The target is 5-hydroxyisourate hydrolase, with this sequence: MSRSHITTHVLDTGTGRPAVGVSARLDRQTPDGWQEVAEGTTDDDGRITSLGPEALEAGTYRIDFETGSYFAAANTETFFPSVSLIFELTDPAQHYHVPLLISPFAYSTYRGS

The starting design is a 68-residue minibinder: SLFERQFEAFMATLPKNLKAFGANFRKRKREAGELKEEDAGTEETKAEIMREFRAMLRRFFEDDMFNQ

The site lies mostly on the target's strands, which offer nonpolar side chains such as L11, P99 and L101 alongside polar H9, H97, S103 and S108 and positively charged R47. Target loops add T13, G14 and the stretch from Y110 to S113. Every structure and every effect on binding described here comes from computation, and none from a laboratory measurement.

Each step makes one edit to the parent, meaning the best design so far. Our first parent is the starting design, which has no reliably predicted position on the target.

## Step 1: N17Y

N17Y puts an aromatic ring in place of a small amide in the binder's first helix, where N17 has no contacts we can trust. Does the model have the target held more firmly than by the parent?

Result: No, about as firmly. The binder's placement remains uncertain, and we keep the parent.

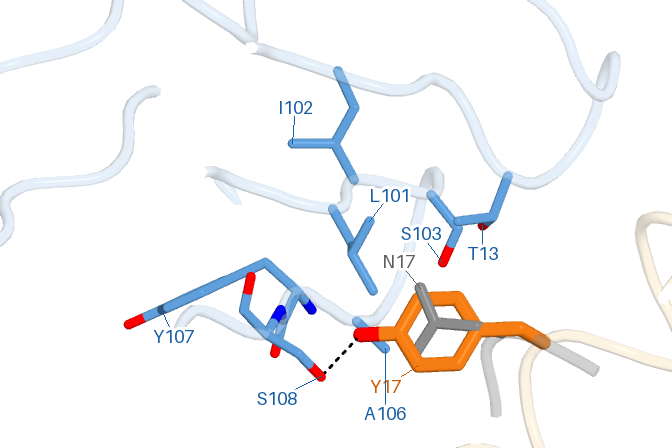
Binder edit N17Y, with the old side chain gray, the new one orange and target residues, including T13, S103 and S108, blue. Dashes in these pictures mark polar contacts in a single prediction; the text counts only contacts that most of the models share.

## Step 2: D63W

D63W exchanges an acid in the binder's second helix, its partners unknown, for bulky tryptophan. Does this tend to improve or spoil predicted binding?

Result: It seems to do neither. There is still no dependable interface to interpret, and the edit is left behind.

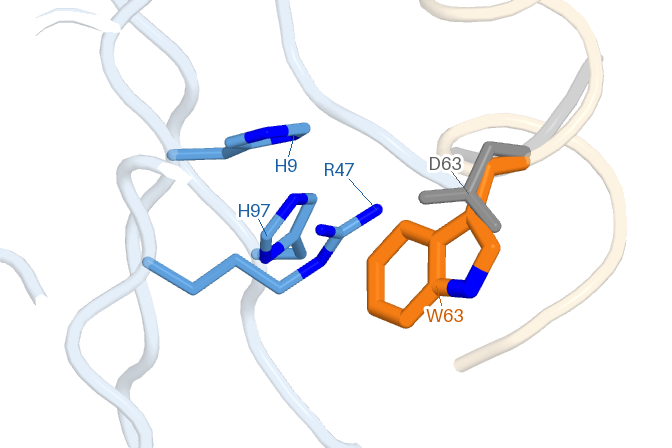
Binder edit D63W beside target H9, R47 and H97.

## Step 3: T42S

T42S removes a methyl group from a binder loop residue with no established contacts. Does the variant gain or lose predicted affinity?

Result: Neither; it ranks about level with the parent, which stays. The binder still lacks a convincing position on the target.

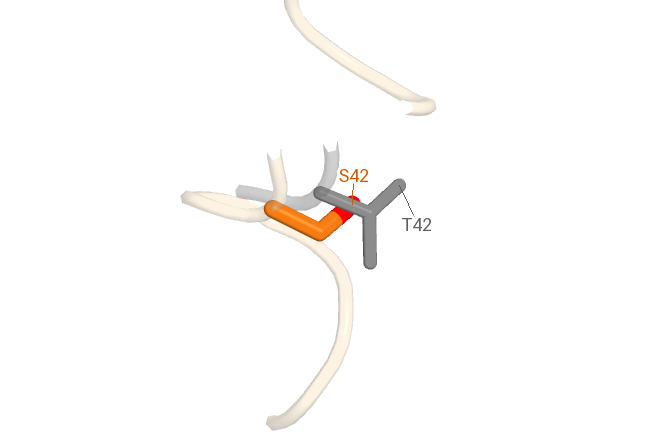
Binder edit T42S, with no target residue near enough to be drawn.

## Step 4: F10L

F10L replaces a ring in the binder's first helix with a smaller, branched nonpolar side chain. We cannot say what F10 touches. Is this variant worth pursuing for binding?

Result: Yes, it is predicted to bind far better, and it becomes the parent. The binder now takes a definite position, with L10 against target L101 and Y110. Leucine plausibly fits a space where the rigid ring keeps the helix from settling.

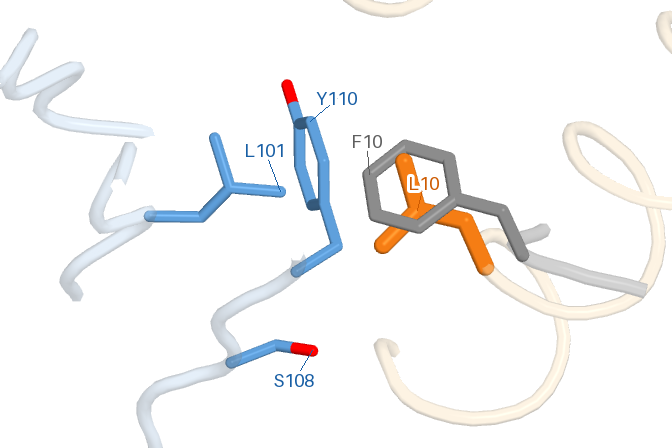
Binder edit F10L with target L101, S108 and Y110.

## Step 5: N17L

In the new parent, binder N17 hydrogen-bonds to target T13 and rests against target T13 and S103. N17L substitutes a nonpolar side chain of similar size. Should we expect a firmer hold on the target?

Result: No, the predicted hold is weaker, so N17 stays. L17 touches target T13, L101 and A106, but its side chain cannot hydrogen-bond. Binder M56 gains contact with target T13, while binder L10 leaves target L101, binder K16 leaves target A106, and the binder's own T13 loses its bond to target S108. Nonpolar contact seems a poor trade for these polar links.

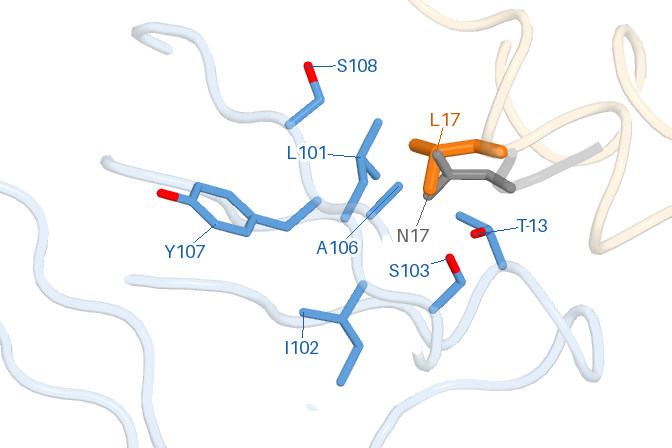
Binder edit N17L among target residues including T13, L101 and A106.

## Step 6: N17Q

N17Q keeps the amide that binder N17 offers to target T13, but sets it one carbon farther out. Does that help or harm modelled binding?

Result: It harms it, and the parent stands. Q17 still touches target T13 but bonds to target S108, which loses its bond to binder T13. The longer amide probably overshoots its partner and competes with a neighbour, so reach matters along with chemistry.

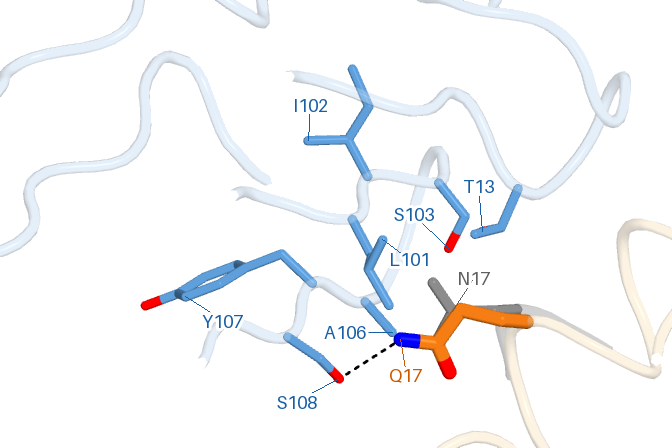
Binder edit N17Q near target T13, S103 and S108.

## Step 7: L57V

Binder L57, in the second helix, lies against target L101. L57V shortens it while keeping it nonpolar. Does computed affinity rise or fall?

Result: It rises, and L57V joins F10L in the parent. V57 still meets target L101, binder M56 now reaches target T13, and binder L10 gives up its contact with target L101. The smaller side chain may let the helices seat more comfortably, although the same shifts at M56 and L10 accompany N17L and cannot alone explain the gain.

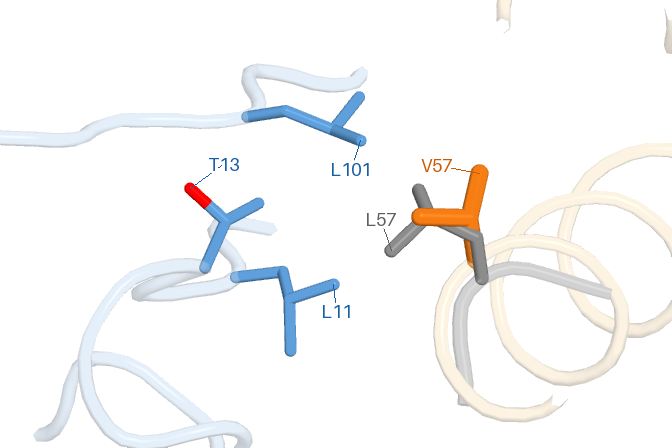
Binder edit L57V with target L11, T13 and L101.

## Step 8: D63R

Binder D63, in the second helix, now forms a salt bridge with target R47. D63R reverses its charge. Do the predictions make this variant worth pursuing?

Result: Not for binding, which is predicted to be about the same, so D63 remains. R63 sits close to the like charge of target R47 but finds a salt bridge with target D45, and binder L10 regains target L101. The gains may simply offset the repulsion and the lost pairing.

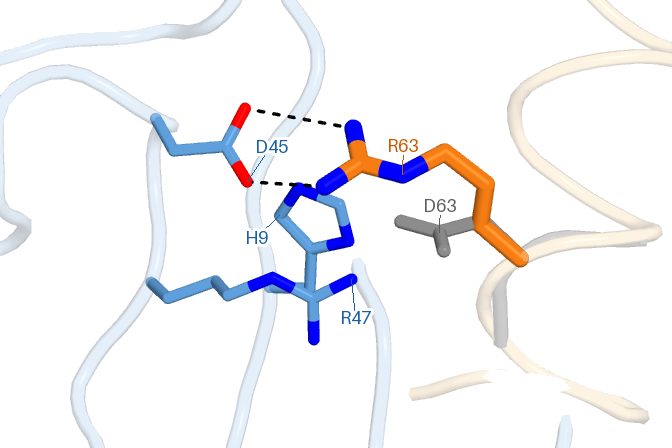
Binder edit D63R beside target H9, D45 and R47.

## Step 9: Q68D

Q68 ends the binder's tail, touching target H97 and bonding through its backbone to target R3. Q68D makes the side chain acidic. Is the target bound more firmly in the model?

Result: No, about as firmly, and the parent is kept. D68 retains both contacts, adding salt bridges to target R3 and R47 and hydrogen bonds to target T7 and H97. These do not explain the level outcome; perhaps pairings at a mobile chain end barely repay the cost of shedding water.

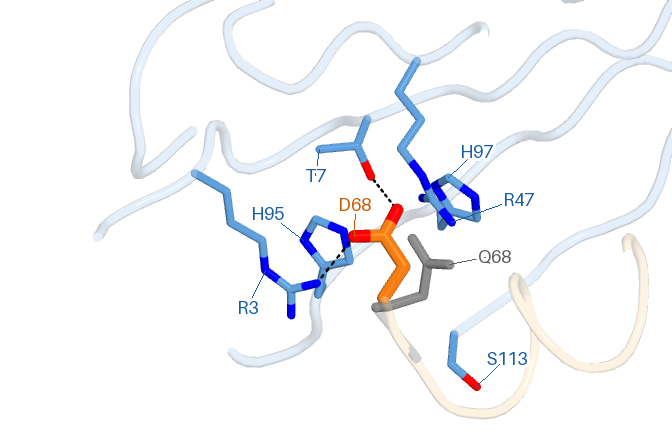
Binder edit Q68D with target residues including R3, T7, R47 and H97.

## Step 10: F53L

Binder F53, in the second helix, only grazes target T13. F53L trades its ring for a smaller side chain. Is this likely to improve binding or spoil it?

Result: It spoils predicted binding badly, and F53 is retained. L53 makes no consistent contact with the target. Binder L14 and K16 come away from target L101 and A106, respectively, and binder N17 loses its bond to target T13, while binder P15 and F21 meet target A106 and G14. Since these changes all fall on the first helix, the ring may support that helix from within the binder.

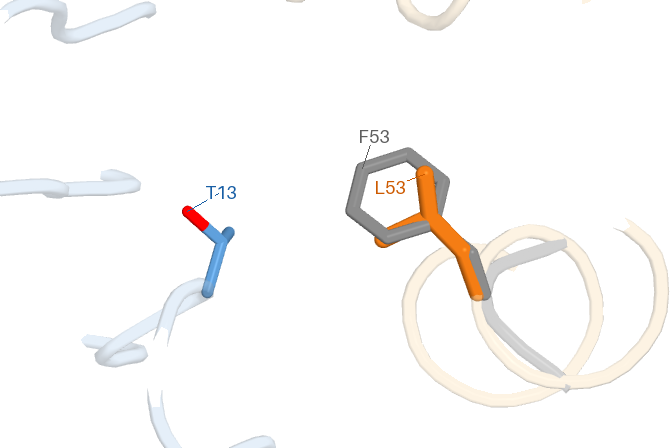
Binder edit F53L next to target T13.

## Step 11: T13S

The binder's T13, in the first helix, hydrogen-bonds to target S108. T13S keeps the hydroxyl and drops the methyl. Is predicted affinity gained or lost?

Result: Neither to any clear degree, and the parent stays. S13 makes the same bond, and binder F21 picks up contact with target T13. The hydroxyl appears to be the useful part of this side chain.

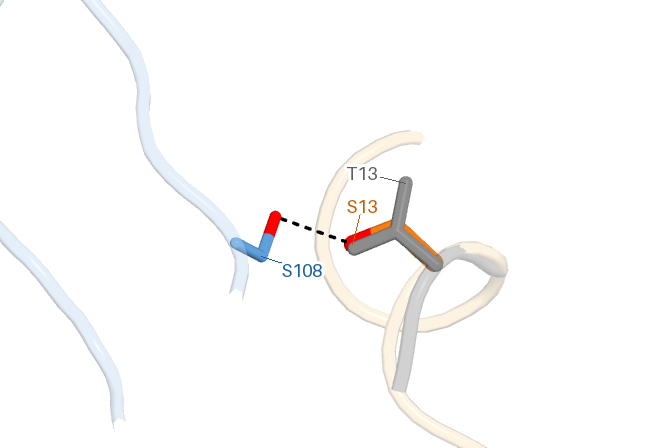
Binder edit T13S next to target S108.

## Step 12: N17R

N17R places a long, positive side chain where binder N17 bonds to target T13 and touches target S103. Is this one worth taking forward?

Result: No, it is predicted to bind far worse. R17 stretches to target A106 and Y107, bonding to the backbone of Y107 and to target S108. Binder K16 loses target A106, and binder N24 no longer nestles against target G14. Arginine seems too long for the original niche, and its new bonds apparently cost more than they return.

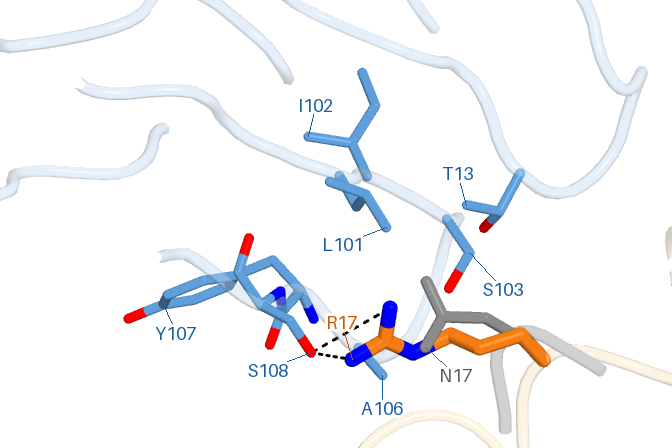
Binder edit N17R near target T13, A106, Y107 and S108.

## Step 13: L14V

Binder L14, in the first helix, presses on target L101. L14V shortens it and moves its branch next to the backbone. Does the modelled grip tighten?

Result: No, it loosens, and we keep L14. V14 still touches target L101, but binder P15 now meets target T13, L101 and S103, while binder N17 loses target T13 and binder K16 loses target A106. Leucine probably acts as a spacer that keeps its neighbours lined up with their partners. The same swap helps at binder position 57, so the setting matters.

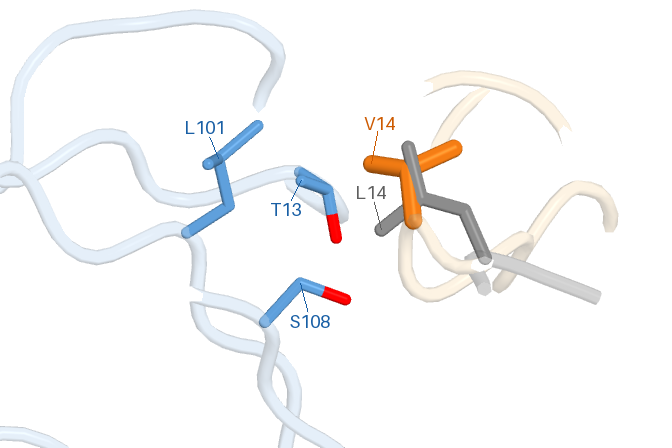
Binder edit L14V with target T13, L101 and S108.

## Step 14: L10M

Binder L10 currently leans on target Y110. L10M makes it unbranched and more flexible. Would you expect better or poorer binding?

Result: Predicted binding is far poorer, and L10 stays. M10 touches target L101 as well as Y110, so the contacts do not account for the drop. One possibility is that leucine's compact shape fits more snugly and costs less to hold still.

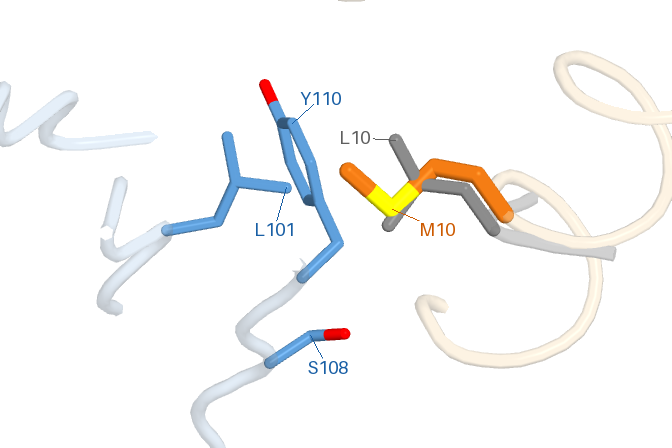
Binder edit L10M with target L101, S108 and Y110.

## Step 15: N24A

Binder N24, farther along the first helix, sits against target G14 and hydrogen-bonds to its backbone. N24A cuts it back to a methyl group. Does the variant gain or lose affinity in the model?

Result: It loses predicted affinity and is set aside. A24 merely brushes target G14, and the bond is gone. Glycine leaves its backbone accessible, which likely makes an amide a better partner here than a short nonpolar group.

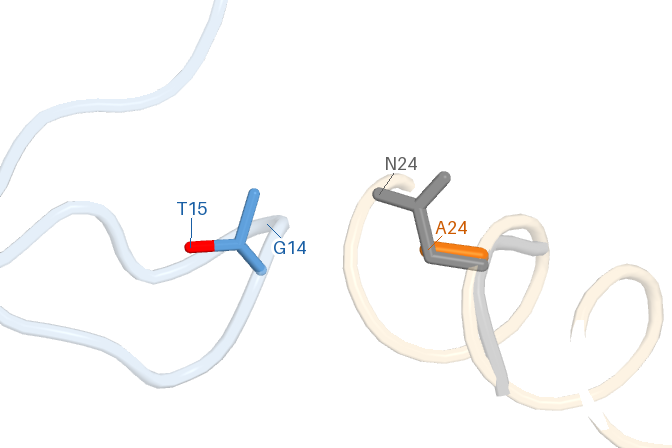
Binder edit N24A beside target G14 and T15.

## Step 16: N17T

N17T offers a short, branched side chain with a hydroxyl where the amide of binder N17 meets target T13 and S103. Does this variant merit pursuit?

Result: No, its computed binding is far worse, and the parent is unchanged. T17 keeps target S103 but loses target T13, and binder N24 loses its close fit against target G14. Polarity alone seems insufficient: leucine, glutamine, arginine and threonine all miss the bond that asparagine makes to target T13.

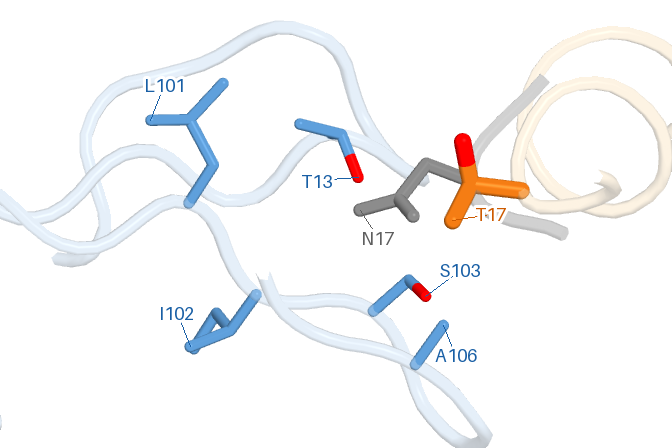
Binder edit N17T near target T13, L101 and S103.

## Step 17: D64N

Binder D64, in the loop after the second helix, hydrogen-bonds to target H9, H97 and Y110 and lies against these and target P99. Its backbone also pairs with that of target S113. D64N keeps the shape and removes the charge. Is the target predicted to be held more firmly?

Result: Yes, more firmly, and the edit enters the parent. N64 keeps the bonds to target H9 and H97 and the contact with P99. It bonds to target Y110 through its backbone and no longer pairs with target S113. Binder F60 loses target V10 and Y110, and binder M65 loses target G112, so added contact is not the explanation. A neutral amide may be easier to bury against the histidines than an acid.

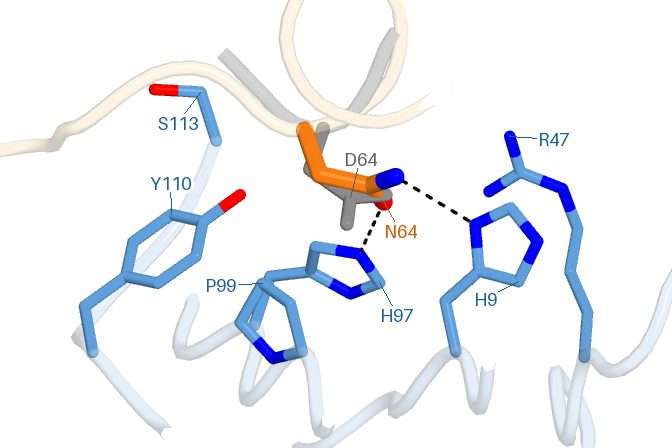
Binder edit D64N among target residues including H9, H97, P99 and Y110.

## Step 18: L10Y

L10Y puts a hydroxyl-bearing ring where binder L10 meets target Y110. Does it tend to improve or spoil computed binding?

Result: It spoils it severely, and the edit is dropped. Y10 lies on target L101 and S108 instead of Y110. Binder N17 gains a bond to target S103 and binder F61 reaches target L101, but binder T13 loses its bond to target S108, and binder L14 and N24 lose their packing against target L101 and G14. As with phenylalanine, a ring here probably crowds the first helix out of place.

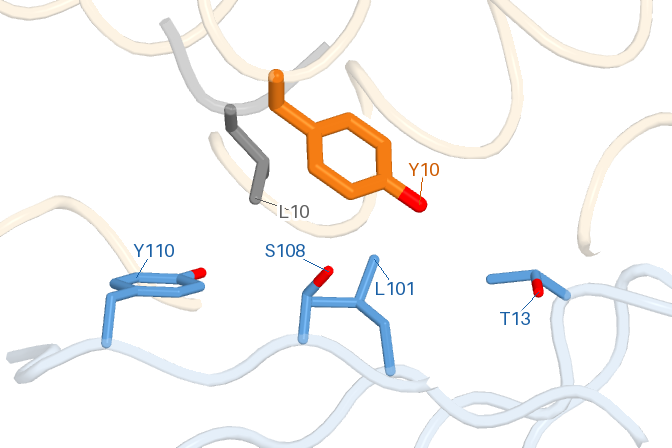
Binder edit L10Y with target T13, L101, S108 and Y110.

## What the target asks of a binder

The best design overall carries F10L, L57V and D64N. It ranks far above the start, and its interface is predicted with confidence.

Its sequence is: SLFERQFEALMATLPKNLKAFGANFRKRKREAGELKEEDAGTEETKAEIMREFRAMVRRFFEDNMFNQ

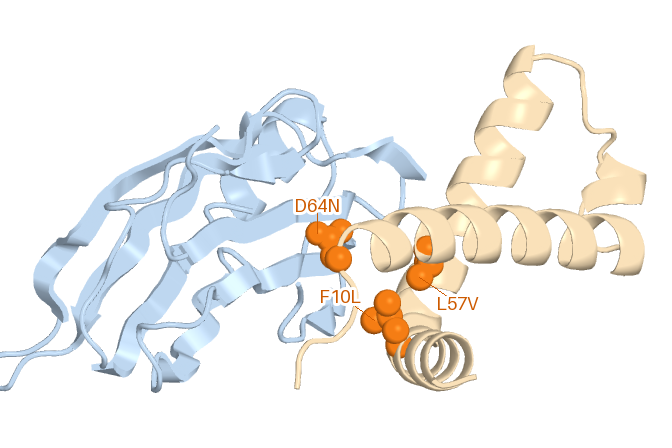
The whole final complex, with the target pale blue, the binder pale orange and the side chains that differ from the start as orange spheres.

On the binder's first helix, the predictions favor leucines at positions 10 and 14, against target Y110 and L101, with binder K16 resting on target A106. They also favor polar groups of just the right reach: threonine or serine at 13 for target S108, asparagine at 17 for target T13, and asparagine at 24 for the backbone of target G14.

On the second helix, they favor valine over leucine at 57 and phenylalanine over leucine at 53, probably for how these seat the binder. Much of the direct contact comes from positions never varied here: binder M56 and F60 cover the patch around target L11, and binder F61 meets target Y110. In the tail, neutral asparagine is preferred at 64, facing target H9, H97 and P99, while binder M65, F66 and N67 run along target Y110 to S113.

The predictions argue against phenylalanine, tyrosine or methionine at binder position 10, against replacing N17, and against shrinking L14, N24 or F53. New salt bridges from binder positions 63 and 68 bring no clear benefit. In these models, side chains that fit and preserve their neighbours' contacts count for more than extra contacts do.